# Edits to a nanobody against a Deinococcus immunity 22 family protein

The target is an immunity 22 family protein from Deinococcus, or possibly one domain of it.

Target sequence: MSLNQPDIVTLWVLRTDAPETVAALFTTPYTEDGDATPSAFMEAYRLPGYDEDFAELHLGGTAEALIQAAASTWRTLDEQALSRLPTGAWNGLYLLSGQAGDEWTAPERRPPMPHGEVQIGEVVFRLVDSCHVLVRP

Starting nanobody, numbered sequentially along the chain: QLQLVESGGGLVQPGGSLRLSCEASGSIFSNLIMAWYRQAPGKQRELVAWITSGGYPNYADSVKGRFTISRDNAKNTVYLQMNSLRPEDTAIYYCAAFNARPGDNENHWGKGTPVTVSS

A model of the two together, with the target as the first chain:
Amino acid sequence: MSLNQPDIVTLWVLRTDAPETVAALFTTPYTEDGDATPSAFMEAYRLPGYDEDFAELHLGGTAEALIQAAASTWRTLDEQALSRLPTGAWNGLYLLSGQAGDEWTAPERRPPMPHGEVQIGEVVFRLVDSCHVLVRP
Amino acid sequence: QLQLVESGGGLVQPGGSLRLSCEASGSIFSNLIMAWYRQAPGKQRELVAWITSGGYPNYADSVKGRFTISRDNAKNTVYLQMNSLRPEDTAIYYCAAFNARPGDNENHWGKGTPVTVSS
């Protein structure tokens, strides 16, 4: 019945001079026994496994332009995220929808994520916020 | 499989210009991020310029205002116009292609084209 759904989108900005290395930070390697292990990104942010079909990675241009483009899908994302954008020469964006897993909606059940700059490989990430996006009627 | 072939390198005097080309053989060029890297002898490979699938360019500070990256999706080709060349631009220049899909670590590299800037 509902054609529009609210969502919680967690947003990181990133900065790198090695954009070819970014996608690999989200790889979940397998052990010899076939079990998936956390990605470098999951380890850095102490995240449980999540469904990457509900994640988006955008590289190039400015974080401001990338956020504005993402707001075509997630209404009001730009209003919430742009005012909280940390200073820096950010050239990428990682978005994780609440549909990727329940842990985003219950942060009291896990340690808080780091809030400052976090270097993972040749990429610097920074958590911007979790935004309650609204779907227009 | 995607293959990248660079051309246009050579010997040039300081202050001169060269235009590098990188032709991709493959079906999804328009979906890829294309980049130019360079590596001088004894130095680490460094990013020079890159261009998003939508055509949005980005440059290293050392080349801003002198180099221009562009792409022609109809020809599956990315270009690097290099003006006001300096001896420190001497390097092997490599074309690269990759995408921004999380968890996708397949990157593609050309064999490189040498550029020498010397009097």

All structures and outcomes here are computed predictions, untested by experiment.

## Y56→R + F98→S + N99→Y

In the starting nanobody, Y56 rests on target G61, F98 covers target P19 and E20, and N99 grazes target A23. Predicted binding is greatly reduced. No reliable complex emerges, so the loss cannot be traced to one edit, and the starting nanobody remains the parent sequence.

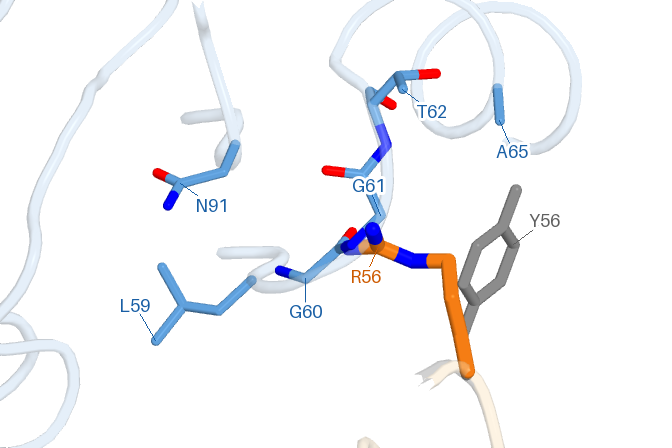
Y56→R overlaid on the parent pose near target G61 and A65, with the old side chain gray, the new one orange and target residues blue. Only one of the repeated predictions is pictured each time, with dashes for its possible hydrogen bonds; some don't hold up in repeat predictions, and the text doesn't count them.

## T52→S + Y56→F + D104→S

Binder T52 and Y56 meet target G60 and G61, while binder D104 skims target A23 and A24. Predicted binding is essentially unchanged, and the parent sequence stays. F56 adds target A65 and L66, but S52 makes only faint contact and binder N105 leaves target A24, so gains and losses may cancel.

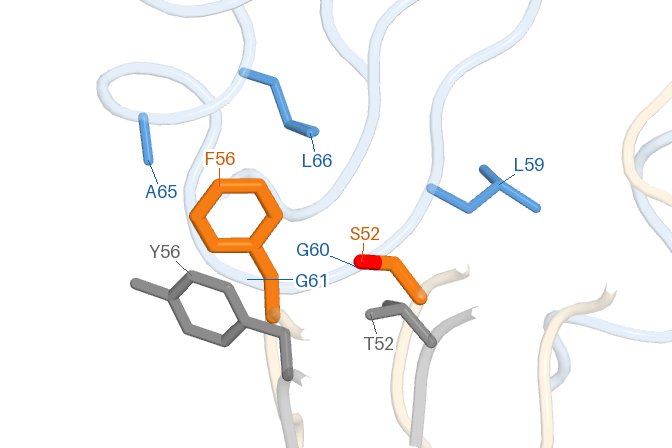
Y56→F and T52→S beside target G60, G61, A65 and L66.

## F98→P + G103→Q + D104→P

In CDR3, F98 contacts target P19 and E20, the G103 backbone hydrogen-bonds to target A23 and T27, and D104 is peripheral. This design is expected to be a far weaker binder and is dropped. Its placement is uncertain, perhaps because the prolines restrict the loop's backbone.

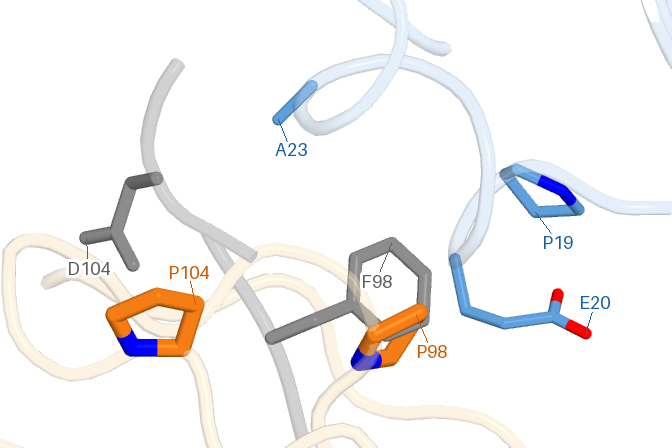
F98→P and D104→P overlaid on the parent pose near target P19, E20 and A23.

## Y56→G + A100→V

Binder Y56 lies against target G61, and binder A100 against target L57 and L59. The predicted effect is strongly negative, so neither edit is kept. Without a dependable structure, removal of the ring and enlargement of the alanine both remain possible causes.

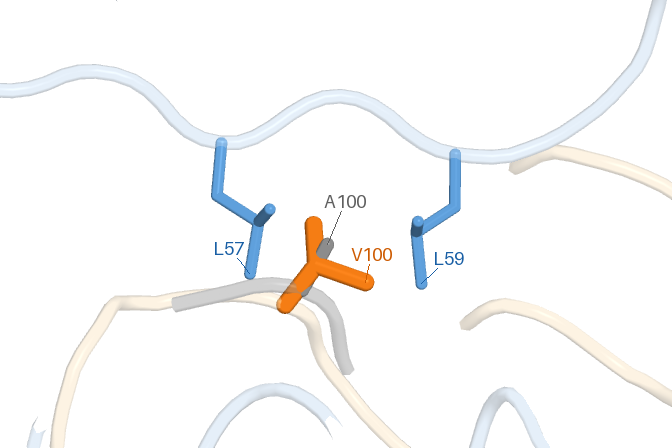
A100→V beside target L57 and L59.

## W50→I + P102→W

Binder W50 spans target P19, L59 and G60, and binder P102 nestles among target F26, L57 and Y94. The pair is expected to reduce affinity sharply and is discarded. No clear binding mode results. Tryptophan may be too large for the proline's site, although W50→I could also contribute.

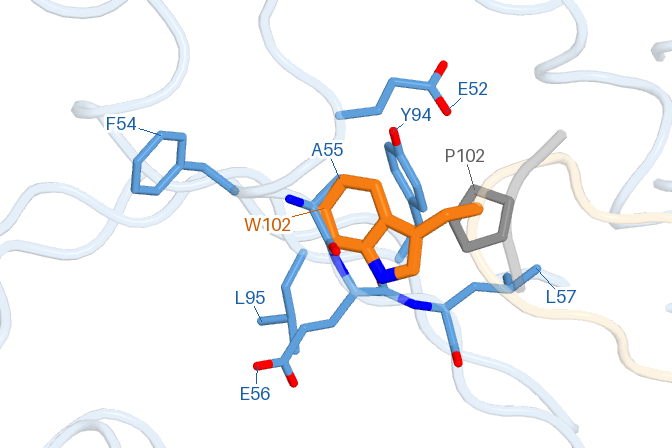
P102→W overlaid on the parent pose near target A55, L57 and Y94.

## F98→K + G103→S + D104→F

Binder F98 sits on target P19 and E20, G103 bonds to target A23 and T27, and D104 brushes the surface. Predicted binding falls steeply, leaving the parent sequence in place. The complex is unresolved; a charge at 98 or loss of glycine's flexibility could be responsible.

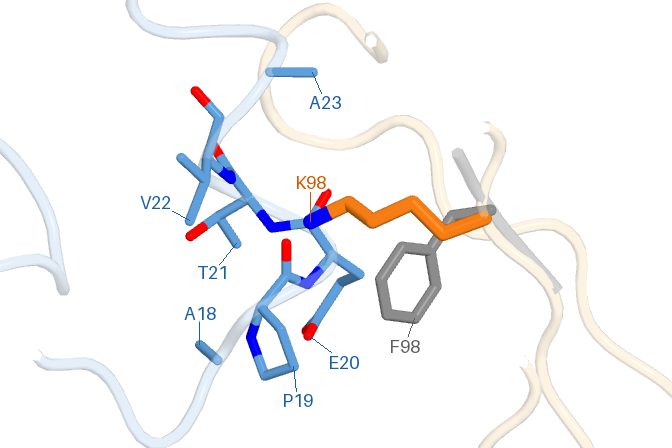
F98→K overlaid on the parent pose near target P19 and E20.

## A100→V + N107→K

Binder A100 touches target L57 and L59, and binder N107 hydrogen-bonds to the target E20 backbone. The predicted effect is neutral, and the edits are not retained. V100 meets the same leucines, while K107 rests against E20 without the bond. Valine evidently fits, which suggests that the loss with Y56→G + A100→V involves the glycine.

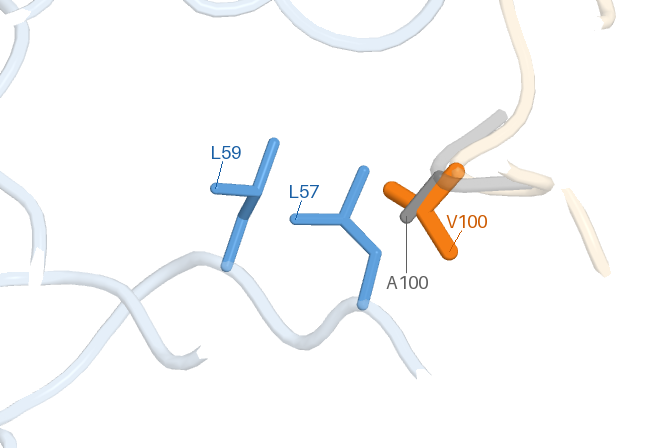
A100→V with target L57 and L59.

## I33→V + T52→S + Y56→L

Binder I33, T52 and Y56 line target L59, G60 and G61, respectively. Together the edits are expected to enhance affinity, and this design becomes the parent sequence. S52 and L56 keep those contacts, while V33 only grazes L59. Binder W50, N58 and P102 newly reach target N91, G60 and A55, respectively, so smaller side chains may let the nanobody settle closer.

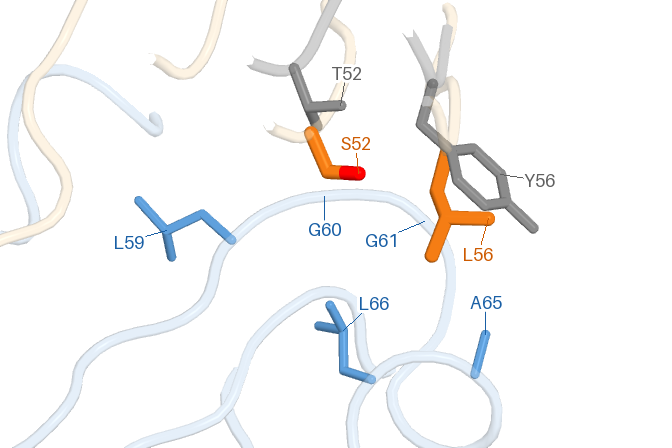
Y56→L and T52→S beside target L59, G60 and G61.

## S52→R + R101→T + P102→E

Binder S52 adjoins target G60, R101 skims target A23, and P102 contacts target F26, A55, L57 and Y94. The edits are predicted to diminish binding greatly and are set aside. No trustworthy arrangement emerges. Glutamate plausibly suits the largely nonpolar site poorly, and arginine may crowd G60.

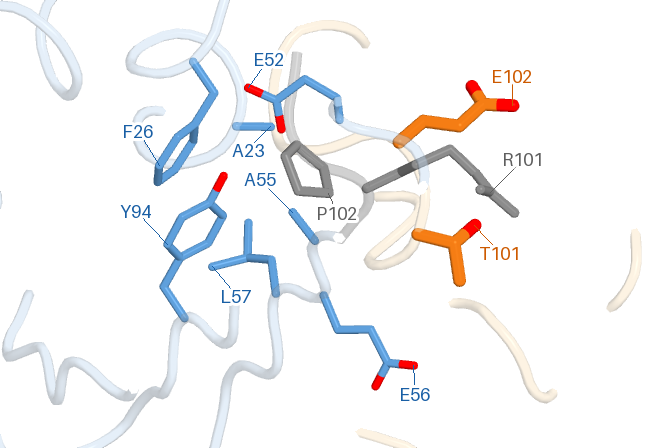
P102→E and R101→T overlaid on the parent pose near target A23, F26, L57 and Y94.

## W50→M + L56→G + A100→V

Binder W50 covers target P19, L59, G60 and N91, while binder L56 and A100 touch target G61 and L59. Predicted binding is improved, and all three edits enter the parent sequence.

M50 keeps P19 and G60, G56 forms a backbone-to-backbone hydrogen bond with G61, and V100 contacts target L57 and L59. Binder V33 now presses on L59, and binder N107 and W109 on target E20. G56 and V100 fare badly in the starting background, so their value may depend on the smaller residues now at 50, 33 or 52.

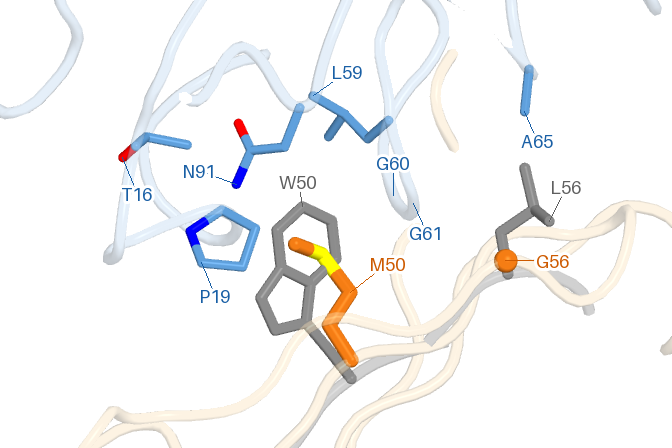
W50→M and L56→G beside target P19, G60 and G61.

## G56→K + P57→N + D104→N

Binder G56 bonds to the target G61 backbone, while binder P57 and D104 lightly touch target G61 and A23. A much weaker binder is expected, so the parent sequence stands. The complex is poorly defined, possibly because replacing the glycine and proline reshapes CDR2.

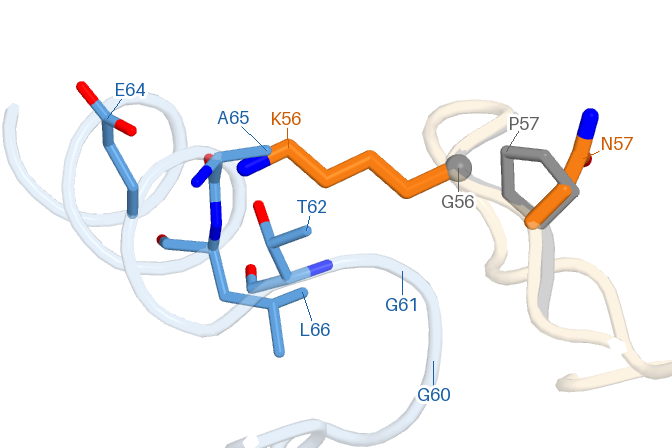
G56→K and P57→N overlaid on the parent pose near target G61, T62 and A65.

## F98→V + D104→S

Binder F98 lies over target P19 and E20, and binder D104 just reaches target A23. The predicted effect is strongly negative, and the pair is dropped. No reliable structure explains it. D104→S appears earlier in a neutral design, which tentatively points to the edit at 98 in this background.

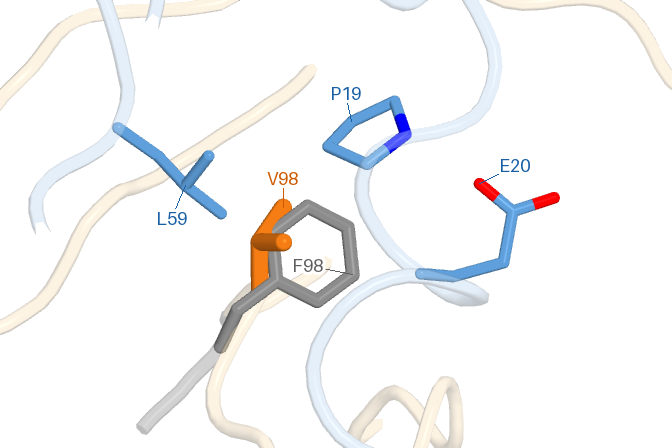
F98→V overlaid on the parent pose near target P19, E20 and L59.

## V33→T + G103→K + N107→T

Binder V33 contacts target L59, G103 bonds to target A23 and T27, and N107 bonds to target E20. Predicted binding is about the same, and the parent sequence is kept.

K103 forms a salt bridge with target D53, and binder T33, S52 and G55 hydrogen-bond to the target backbone at L59, G60 and T62. These gains appear to be offset by loss of the original hydrogen bonds at 103 and 107 and reduced packing against target D17, A24 and L57.

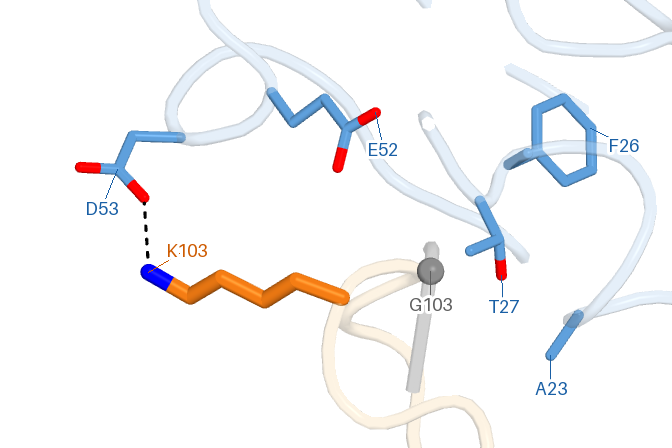
G103→K beside target A23, T27 and D53.

## F98→S + N105→L

Binder F98 meets target P19 and E20, and binder N105 leans on target A24. These edits are expected to reduce affinity markedly and are not adopted. The binding mode is uncertain, but serine may offer too little nonpolar surface for P19.

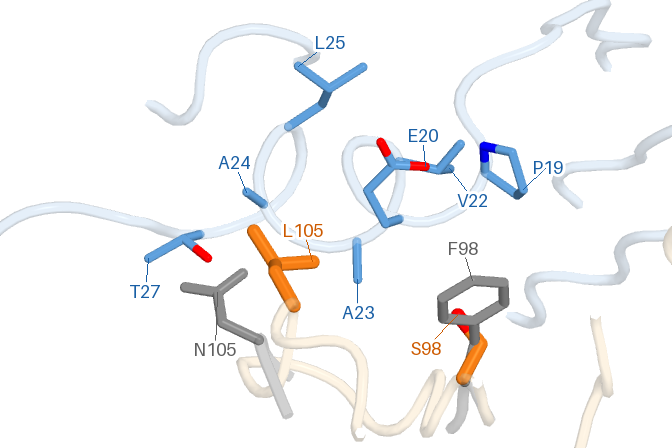
N105→L and F98→S overlaid on the parent pose near target P19, E20 and A24.

## L32→Y + F98→V

Binder L32, in CDR1, has no persistent target contact, whereas F98 covers target P19 and E20. The pair is predicted to boost binding and joins the parent sequence. V98 retains only P19, and Y32 still lacks a steady partner, so contacts do not explain the gain. Given the large loss with F98→V + D104→S, Y32 may help the loops accommodate valine.

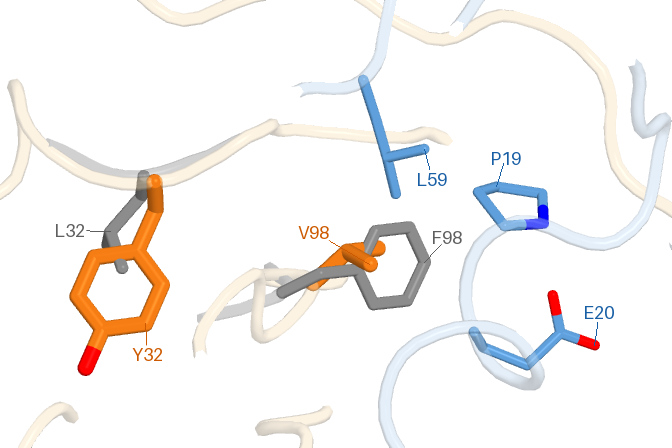
F98→V and L32→Y with target P19, E20 and L59.

## V33→I + G56→N + P102→G

Binder V33 touches target L59, G56 bonds to target G61, and P102 sits among target F26, A55, L57 and Y94. Predicted binding is severely reduced, and the design is discarded. No dependable complex forms. Glycine at 102 would sacrifice both packing and rigidity, though the other edits may share responsibility.

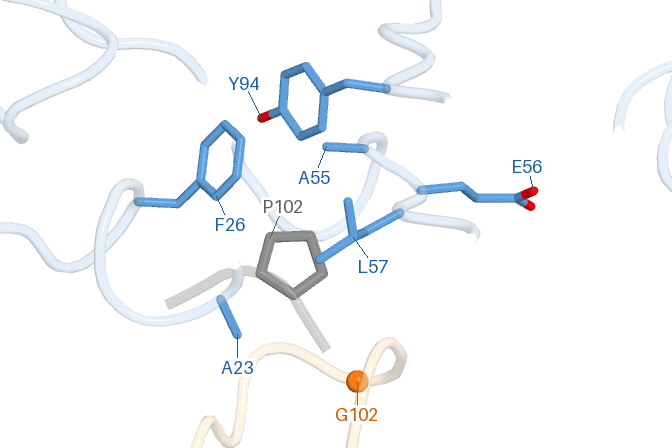
P102→G overlaid on the parent pose near target F26, A55, L57 and Y94.

## M50→W + G56→Y

These edits restore the starting residues where binder M50 contacts target P19 and G60 and binder G56 bonds to target G61. The design is expected to be a weaker binder, so M50 and G56 stay. W50 regains target L59 and N91, and Y56 keeps the backbone bond while adding target A65, but binder W109 loses target E20. The larger rings may shift the nanobody unfavorably despite their extra contacts.

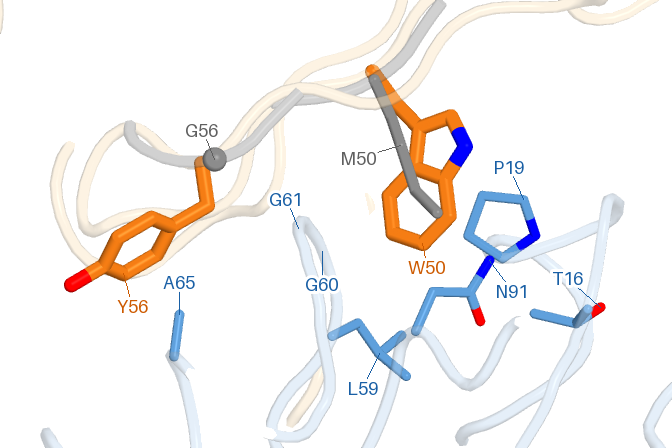
M50→W and G56→Y beside target P19, L59, G61, A65 and N91.

## L32→Y + I33→V + W50→M + T52→S + Y56→G + F98→V + A100→V

These accumulated edits give the best design overall. Its interface is modelled with confidence, and it is expected to be a far stronger binder than the start.

Final sequence: QLQLVESGGGLVQPGGSLRLSCEASGSIFSNYVMAWYRQAPGKQRELVAMISSGGGPNYADSVKGRFTISRDNAKNTVYLQMNSLRPEDTAIYYCAAVNVRPGDNENHWGKGTPVTVSS

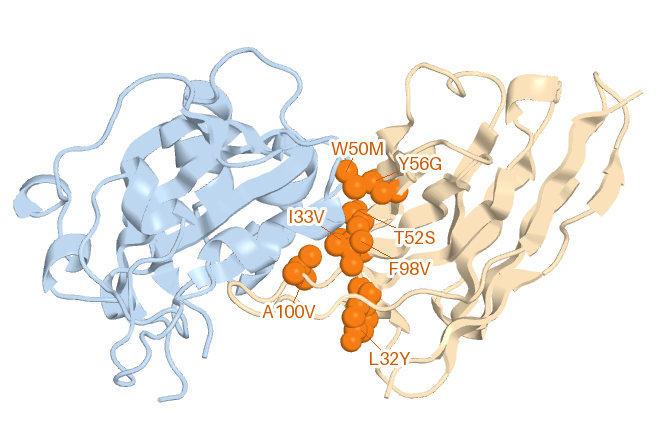
The whole final complex, with the target pale blue, the binder pale orange and side chains that differ from the start as orange spheres.

The predictions favor compact nonpolar residues in CDR3: proline at 102 against target F26, A55, L57 and Y94, and valine or alanine at 100 against target L57 and L59. Binder position 98 covers target P19 with phenylalanine or, alongside Y32, valine. Around these, binder Y37 and N107 hydrogen-bond to target E20, and G103 to target A23 and T27, although 103 and 107 can trade their bonds for other contacts. Binder L47 rests on target D17 and P19 but, like Y37, is never varied.

Along target L59 to G61, the predictions favor the smaller binder residues V33, M50, S52 and G56 as a set. They disfavor restoring both aromatics at 50 and 56, and every design that replaces P102 or puts serine, lysine or proline at 98 fares much worse. Because all edits come in groups, these preferences are best treated as dependent on their neighbors.